The target is UPF0248 protein Calag_0801 from the archaeon Caldisphaera, and the sequence here may be only one domain of it. The binder is a nanobody (VHH). Everything below, structures and binding effects alike, is computed rather than measured, so any of it could be wrong.

Target sequence: MAKKRSKIKDIISKAIYSDKKETYTITYIDRTNDYGIRLLQITTDEVFAVSNWAITLNDNETVIPIHRIVEIKDNDGKILWKKGVK

Starting nanobody: QVQLQESGGGLVQAGGSLRLSCAASGSISDFNYMGWYRQAPGKEREFVAGIIDVGDTGYADSVKGRFTISRDNDTVYLQMNSLKPEDTAVYYCAATNRYTDFGPGDLDYWGQGTQVTVSS

Predicted structure:
């Protein structure tokens, strides 16, 4: 089911395509051989495009799969979405 | 001030098991990341296992399938099974709220360590 991916896509799309310019902070997992896991953050100002499967950053090279996203917060720090929270 | 205290180390025969615990106390409690690191004599401190607040985990290749990290609030555990003599080291708990690659140099809080010795 794509319900989690659709919700994440909708939240990010709202930030990048709406007339109200609001910046969200996206936290995601990256996996490395050195330390197994790391947490990285980007803002929706860095996002070029979003789909049900991935976000593409403005460098047109960085692609982050939607399933790697663990948290999205608004600019006040309010959690808009977090993995494992209903 | 935050303090981390490890427990559960000791002497065990190869093939055996140990469970390490680390409790956090002080003014900060909901860490984004807690992890285990180890240092054998004459070697640099190395990553063993880590867990983030949403439950995702990472492991060093040398311990995958043998060690399991788990977390209950500000207490982190390391279940160590099928222990080998090369697992002998001082094991350290560490924590941070930073967004980083979680290398030994990137962590804000460290425990004092607990000795694990695996005899052949």
């Amino acid at each position: 089911m794509a319900k989690k991916r659709s919700k994440i896509k909708d939240i990010i799309s709202k930030a990048i395509y709406s007339d109200k310019k609001e910046t969200y902070t996206i936290t995601y997992i990256d996996r490395t051989n050195d330390y197994g896991i790391r947490l990285l953050q980007i803002t929706t100002d860095e996002v070029f495009a979003v789909s049900n499967w991935a976000i593409t950053l403005n460098d047109n090279e960085t692609v982050i799969p939607i399933h790697r996203i663990v948290e999205i917060k608004d600019n006040d720090g309010k959690i808009l979405w977090k993995k494992g929270v209903k | 001030q935050v303090q981390l205290q490890e427990s559960g180390g000791g002497l065990v025969q190869a093939g055996g098991s140990l469970r390490l615990s680390c409790a956090a106390s002080g003014s900060i409690s909901d860490f984004n990341y807690m992890g285990w690191y180890r240092q054998a004599p004459g070697k640099e401190r190395e990553f063993v296992a880590g867990i983030i607040d949403v439950g995702d985990t990472g492991y060093a290749d040398s311990v995958k399938g043998r060690f399991t990290i788990s977390r209950d609030n500000d207490t982190v555990y390391l279940q160590m099974n099928s222990l080998k003599p090369e697992d002998t080291a001082v094991y350290y708990c560490a924590a941070t709220n930073r967004y980083t690659d979680f290398g030994p140099g990137d962590l804000d809080y460290w425990g004092q360590g607990t000795q694990v010795t695996v005899s052949s």

Numbering runs straight along each chain, so it won't match standard antibody schemes.

The site on the target is mostly a strand surface. I29, I37, L39, L40 and V70 make it greasy, T27 and Q41 add some polarity, and Y35 and G36 sit in a loop at one side. Basic residues, R31, R38, K82 and K83, surround the greasy part.

In the starting model, binder CDR2 puts I52 on I29, I37 and L39, while D53 and D56 form salt bridges with K82 and with R31/K83. CDR3 adds Y99 on T27, L39 and Q41, F102 on I37, R38 and L39, and a backbone-to-backbone hydrogen bond from T100 to L39. Framework F47 and CDR3 P104 both rest on Y35.

### D101S/G103R

Once D101S/G103R is in the sequence, affinity is predicted to be lower, so the parent sequence stays as it was. Both positions are in CDR3. In the parent, D101 lies against Y35 and R38 of the target, and G103 makes only marginal contact with Y35. The model finds no reliable placement for the double mutant, so its new contacts can't be read. One possible factor is the loss of an acid next to basic R38, but the pair doesn't show which mutation matters.

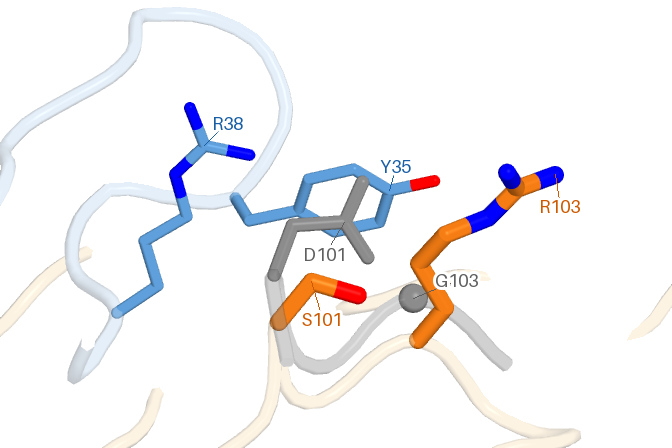
Binder D101S/G103R near target Y35 and R38, with the old side chains in gray, the new ones in orange and the target's residues in blue. The close-ups each come from a single predicted structure, whose polar contacts are dashed; the text counts only contacts that most of the models share.

### D56E

Summary for D56E: a predicted neutral change, and the parent sequence is kept. D56 is in CDR2, where it touches I29 and forms salt bridges with R31 and K83. E56 keeps every one of those contacts. The likely reason is simple: the charge is the same, and the slightly longer side chain still reaches the same partners.

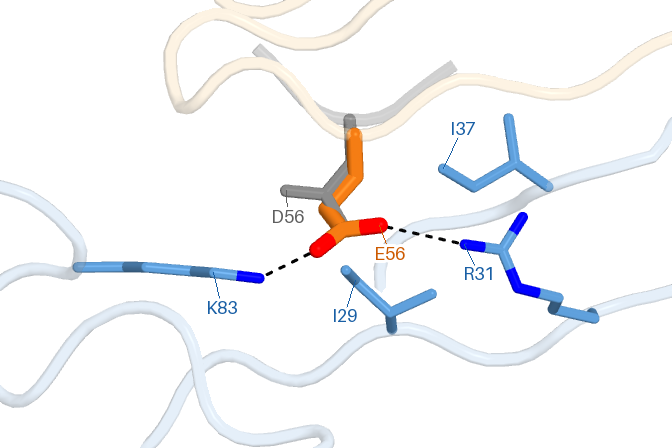
Binder D56E with target I29, R31, I37 and K83.

### F102L

In the F102L variant, the binder's predicted hold on the target is weaker, and the parent sequence stands. F102 in CDR3 covers I37, R38 and L39. Leucine is also greasy, but it is smaller and has no aromatic ring, so it probably covers less of that surface. The model gives no trustworthy position for L102, so that remains an inference.

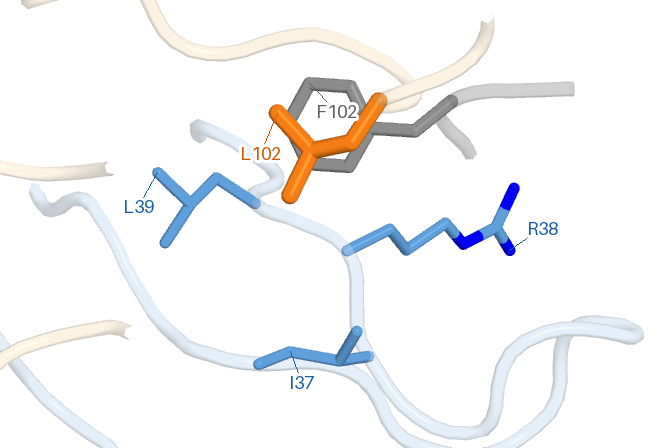
Binder F102L with target I37, R38 and L39.

### N32R/D56R

Once N32R/D56R is in the sequence, affinity is expected to be lower, and this candidate is dropped. N32, in CDR1, only grazes L39, while D56 holds its salt bridges to R31 and K83. Arginine at 56 would swap attraction for repulsion between like charges, which is a plausible reason for the drop. The variant's pose is too uncertain to check this, and N32R could contribute too.

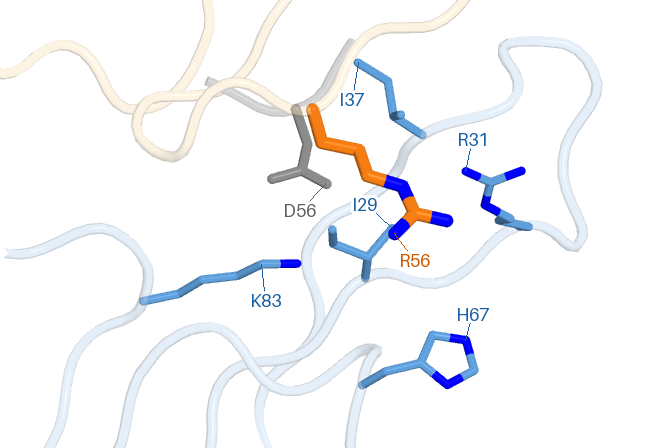
Binder D56R with target I29, R31, I37, H67 and K83.

### N32D/F102G

Summary for N32D/F102G: a predicted setback, with no change to the parent sequence. N32 has its slight contact with L39, and F102 has its broad one across I37, R38 and L39. Glycine has no side chain to replace that aromatic surface, which probably hurts. N32D came along with it, though, so the blame can't be assigned cleanly, and the model doesn't place the variant with any certainty.

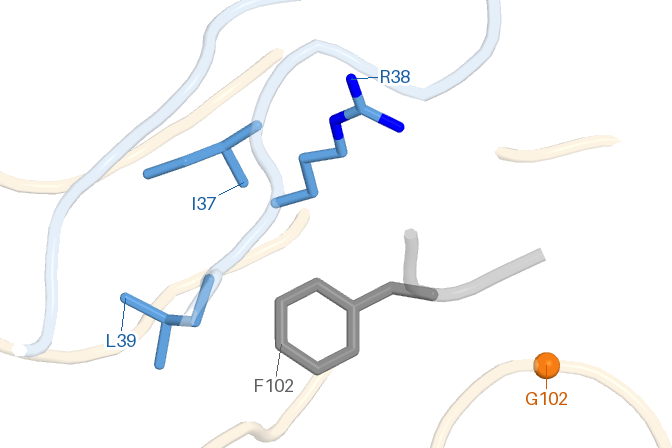
Binder F102G, laid onto the earlier design's pose, with target I37, R38 and L39.

### G58T

In the G58T variant, the binder's predicted hold on the target is stronger, so G58T joins the parent sequence. G58, at the end of CDR2, has only fleeting contact with R31, G36 and I37. T58 lies against G36 and I37, and its side chain hydrogen-bonds to the backbone of Y35. A small side chain with both a methyl and a hydroxyl plausibly suits this mixed spot. Over in CDR3, D101 gains a backbone hydrogen bond to the target's N33 and gives up its packing against Y35.

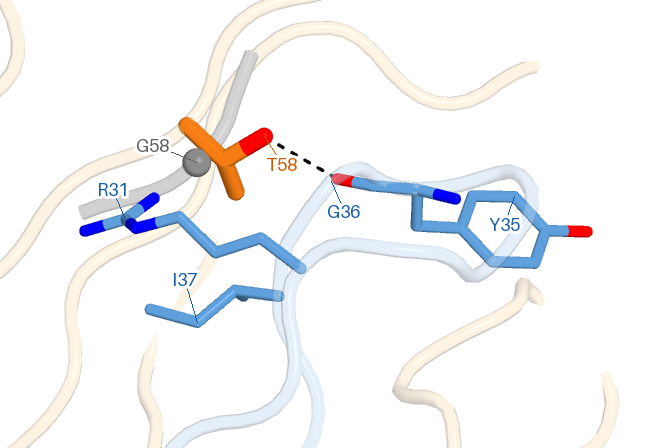
Binder G58T with target R31, Y35, G36 and I37.

### D53L

Once D53L is in the sequence, affinity is predicted to be lower, and the parent sequence still carries D53. This CDR2 aspartate makes a salt bridge with K82 on the target. Leucine can't form one, which may explain the loss in this background. The modelled position of L53 isn't dependable enough to say whether it finds a greasy partner instead.

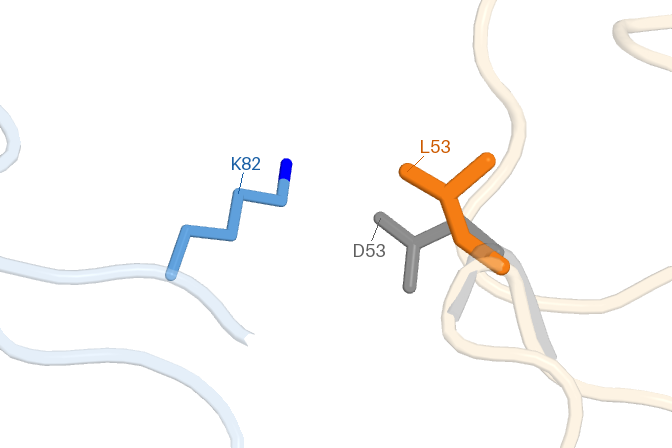
Binder D53L with target K82.

### D53L/D101S

Summary for D53L/D101S: a large predicted setback, and the parent sequence doesn't move. D53 pairs with K82, while D101 pairs with R38 and makes the backbone hydrogen bond to N33. The double mutant removes two negative charges facing a basic rim, a reasonable explanation for the size of the drop. Its own contacts can't be read with any confidence.

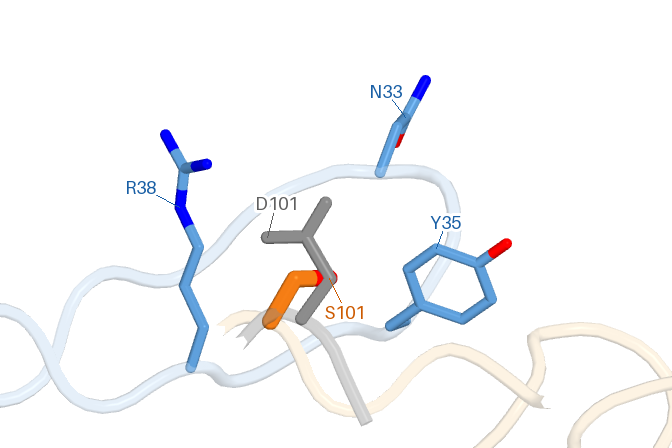
Binder D101S with target N33, Y35 and R38.

### G103R

In the G103R variant, the binder's hold on the target is predicted to be much weaker, so G103 stays. Glycine here has just a marginal contact with Y35. Arginine brings a long, charged side chain, and this CDR3 may not have room for it as it stands. That is a guess, since the model offers no clear pose for R103.

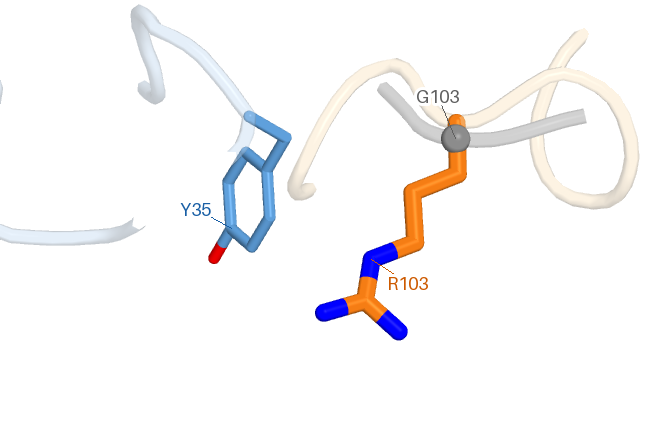
Binder G103R with target Y35.

### D101S

Once D101S is in the sequence, affinity is predicted to be lower, and D101 is retained. This is the mutation on its own, without a partner to confuse things. The parent's D101 has a salt bridge with R38 and a backbone hydrogen bond to N33. Serine is neutral, so the salt bridge must go, which fits the result. What happens to the backbone contact is unclear, as the new pose is uncertain.

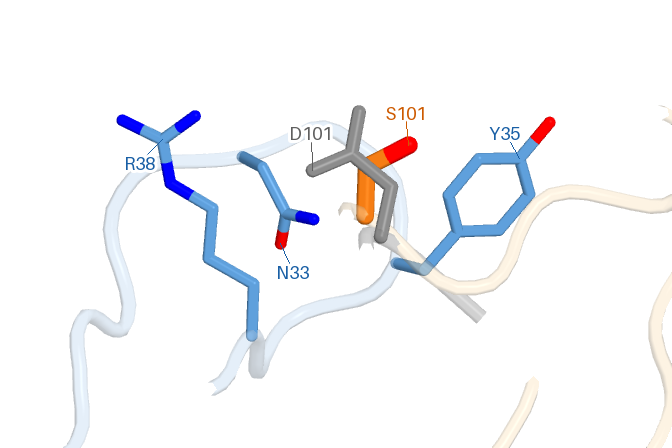
Binder D101S with target N33, Y35 and R38.

### D56Y

Summary for D56Y: a large predicted setback, and the parent sequence keeps its aspartate. D56 touches I29 and has salt bridges to R31 and K83. Tyrosine carries no charge to replace them, and in this background its ring doesn't seem to make up for that. Where Y56 ends up isn't settled in the model.

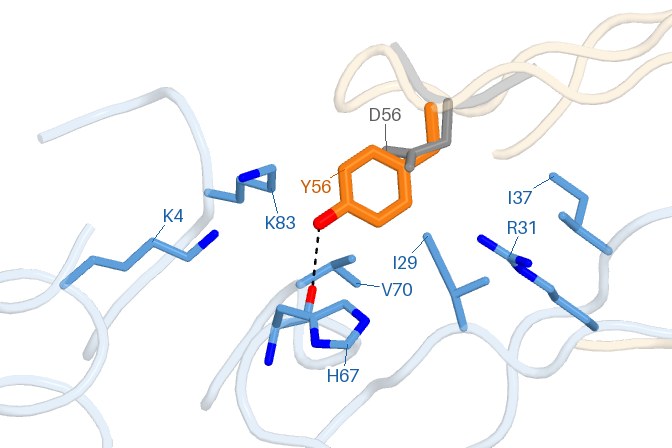
Binder D56Y with nearby target residues including I29, R31, V70 and K83.

### Y33L/D56Y/D101S

In the Y33L/D56Y/D101S variant, the binder's predicted hold on the target is stronger, so all three mutations enter the parent sequence. Y33, in CDR1, has no steady target contact; L33 rests on L39. Y56 loses the salt bridges but lies against I29 and K83, and S101 has only faint contact with Y35, I37 and R38.

Elsewhere, T100 regains its backbone pairing with L39 and F102 shifts from R38 to Y35, while T57 loses a backbone hydrogen bond to R31 and T58 its contact with G36. The new greasy contact at L33 may help, but Y33L was never tried alone. D56Y and D101S each looked worse by themselves, so the gain belongs to the combination.

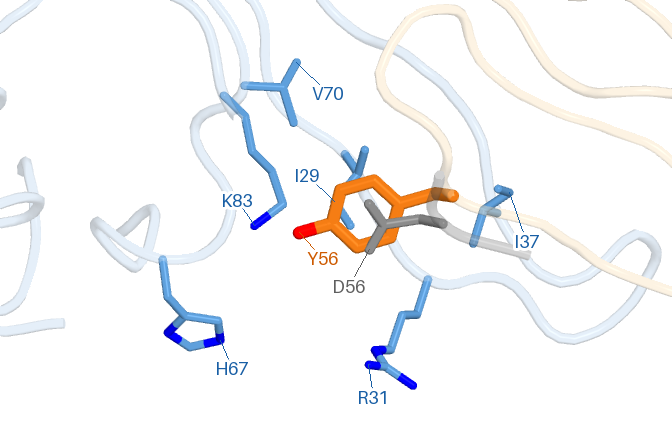
Binder D56Y with nearby target residues including I29, R31, V70 and K83.

### L33Y/V54R

Once L33Y/V54R is in the sequence, affinity is predicted to be far lower, and the parent sequence holds. L33Y undoes the CDR1 change and its contact with L39. V54, in CDR2, lies against V70, K82 and K83, so arginine there puts a positive charge beside two lysines. That repulsion is a likely contributor, but the two mutations aren't separated and the variant's pose is unreliable.

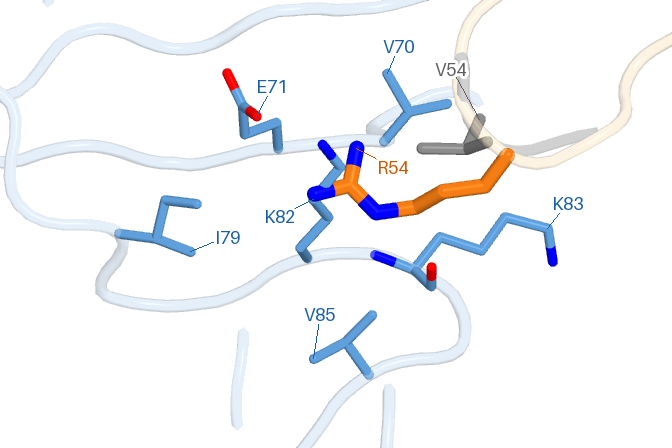
Binder V54R, laid onto the earlier design's pose, with nearby target residues including V70, K82 and K83.

### S29T/G103R

Summary for S29T/G103R: a predicted improvement, and both mutations are carried forward. Position 29, in CDR1, has no steady target contact before or after. At 103, glycine's marginal touch on Y35 becomes proper packing by arginine, whose long side chain can lie against an aromatic ring. G103R looked much worse in an earlier parent, so the changed surroundings, S29T included, probably matter.

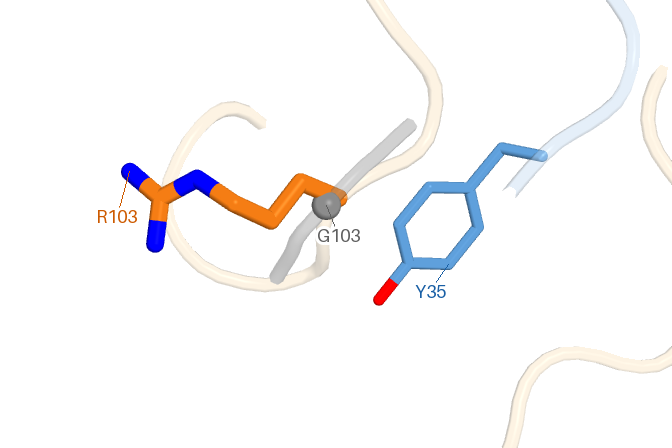
Binder G103R with target Y35.

### T100G

In the T100G variant, the binder's predicted hold on the target is weaker, and T100 stays. The contacts don't explain it: the backbone pairing with L39 survives, N32 gains packing on L39, and Y99 gains a hydrogen bond to Q41. Glycine does make a loop more flexible, which could carry a cost that a contact list misses.

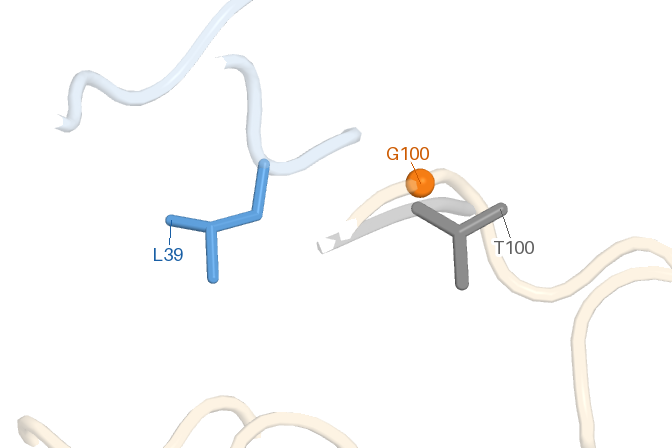
Binder T100G with target L39.

### D53L/G55I

Once D53L/G55I is in the sequence, affinity is predicted to be higher, and the pair joins the parent sequence. D53 gives up its salt bridge with K82, and L53 lies against V70 instead, a greasy-on-greasy match. I55, like G55, has no steady target contact. N32 now packs on L39, I52 reaches R38 and Y56 reaches V70, while V54 leaves V70 and F102 leaves I37. D53L alone looked worse in an earlier parent, so the credit stays with the pair in this background.

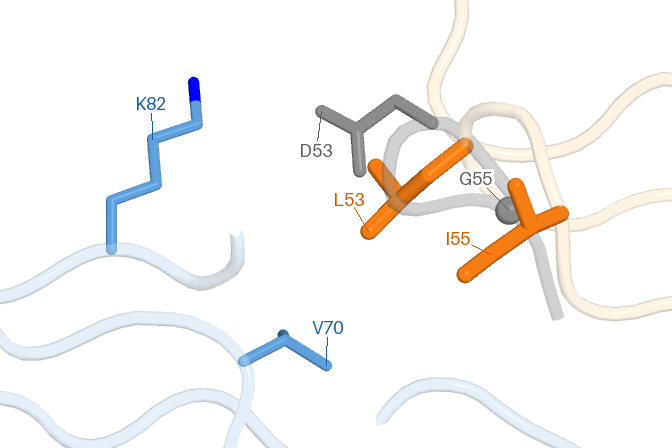
Binder D53L/G55I with target V70 and K82.

### Where it ends up

The overall best is this last candidate, with S29T, Y33L, D53L, G55I, D56Y, G58T, D101S and G103R. It is predicted to bind far better than the start, and its modelled interface is moderately confident.

Final nanobody: QVQLQESGGGLVQAGGSLRLSCAASGSITDFNLMGWYRQAPGKEREFVAGIILVIYTTYADSVKGRFTISRDNDTVYLQMNSLKPEDTAVYYCAATNRYTSFRPGDLDYWGQGTQVTVSS

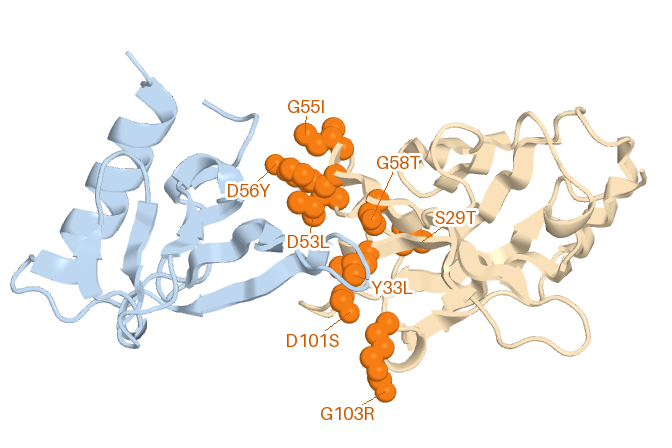
The whole final complex, with the target in pale blue, the binder in pale orange and the side chains that differ from the start as orange spheres.

### What this target wants from a binder

The predictions favor a greasy, partly aromatic centre. I52 covers I29, I37 and L39, L33 adds to L39, L53 meets V70, and Y99 spans T27 to Q41. At 102, keep the phenylalanine: leucine looked worse, and so did glycine alongside N32D. At 58, threonine is the clearest single gain, pairing a hydrogen bond to Y35's backbone with packing on I37. Keep T100 as well, even though the contacts don't say why.

Around the basic rim, avoid adding positive charge near R31, K82 and K83; both candidates that did so looked worse, though each carried a second mutation. R103 is different, because it lies on Y35, and it helped only in the later background.

The acids need the most care. At 53, 56 and 101, removing the charge alone looked worse, yet L53, Y56 and S101 all sit in the final design. The predictions favor trading salt bridges for packing only when neighbouring positions change too, so retest such mutations whenever the parent sequence changes.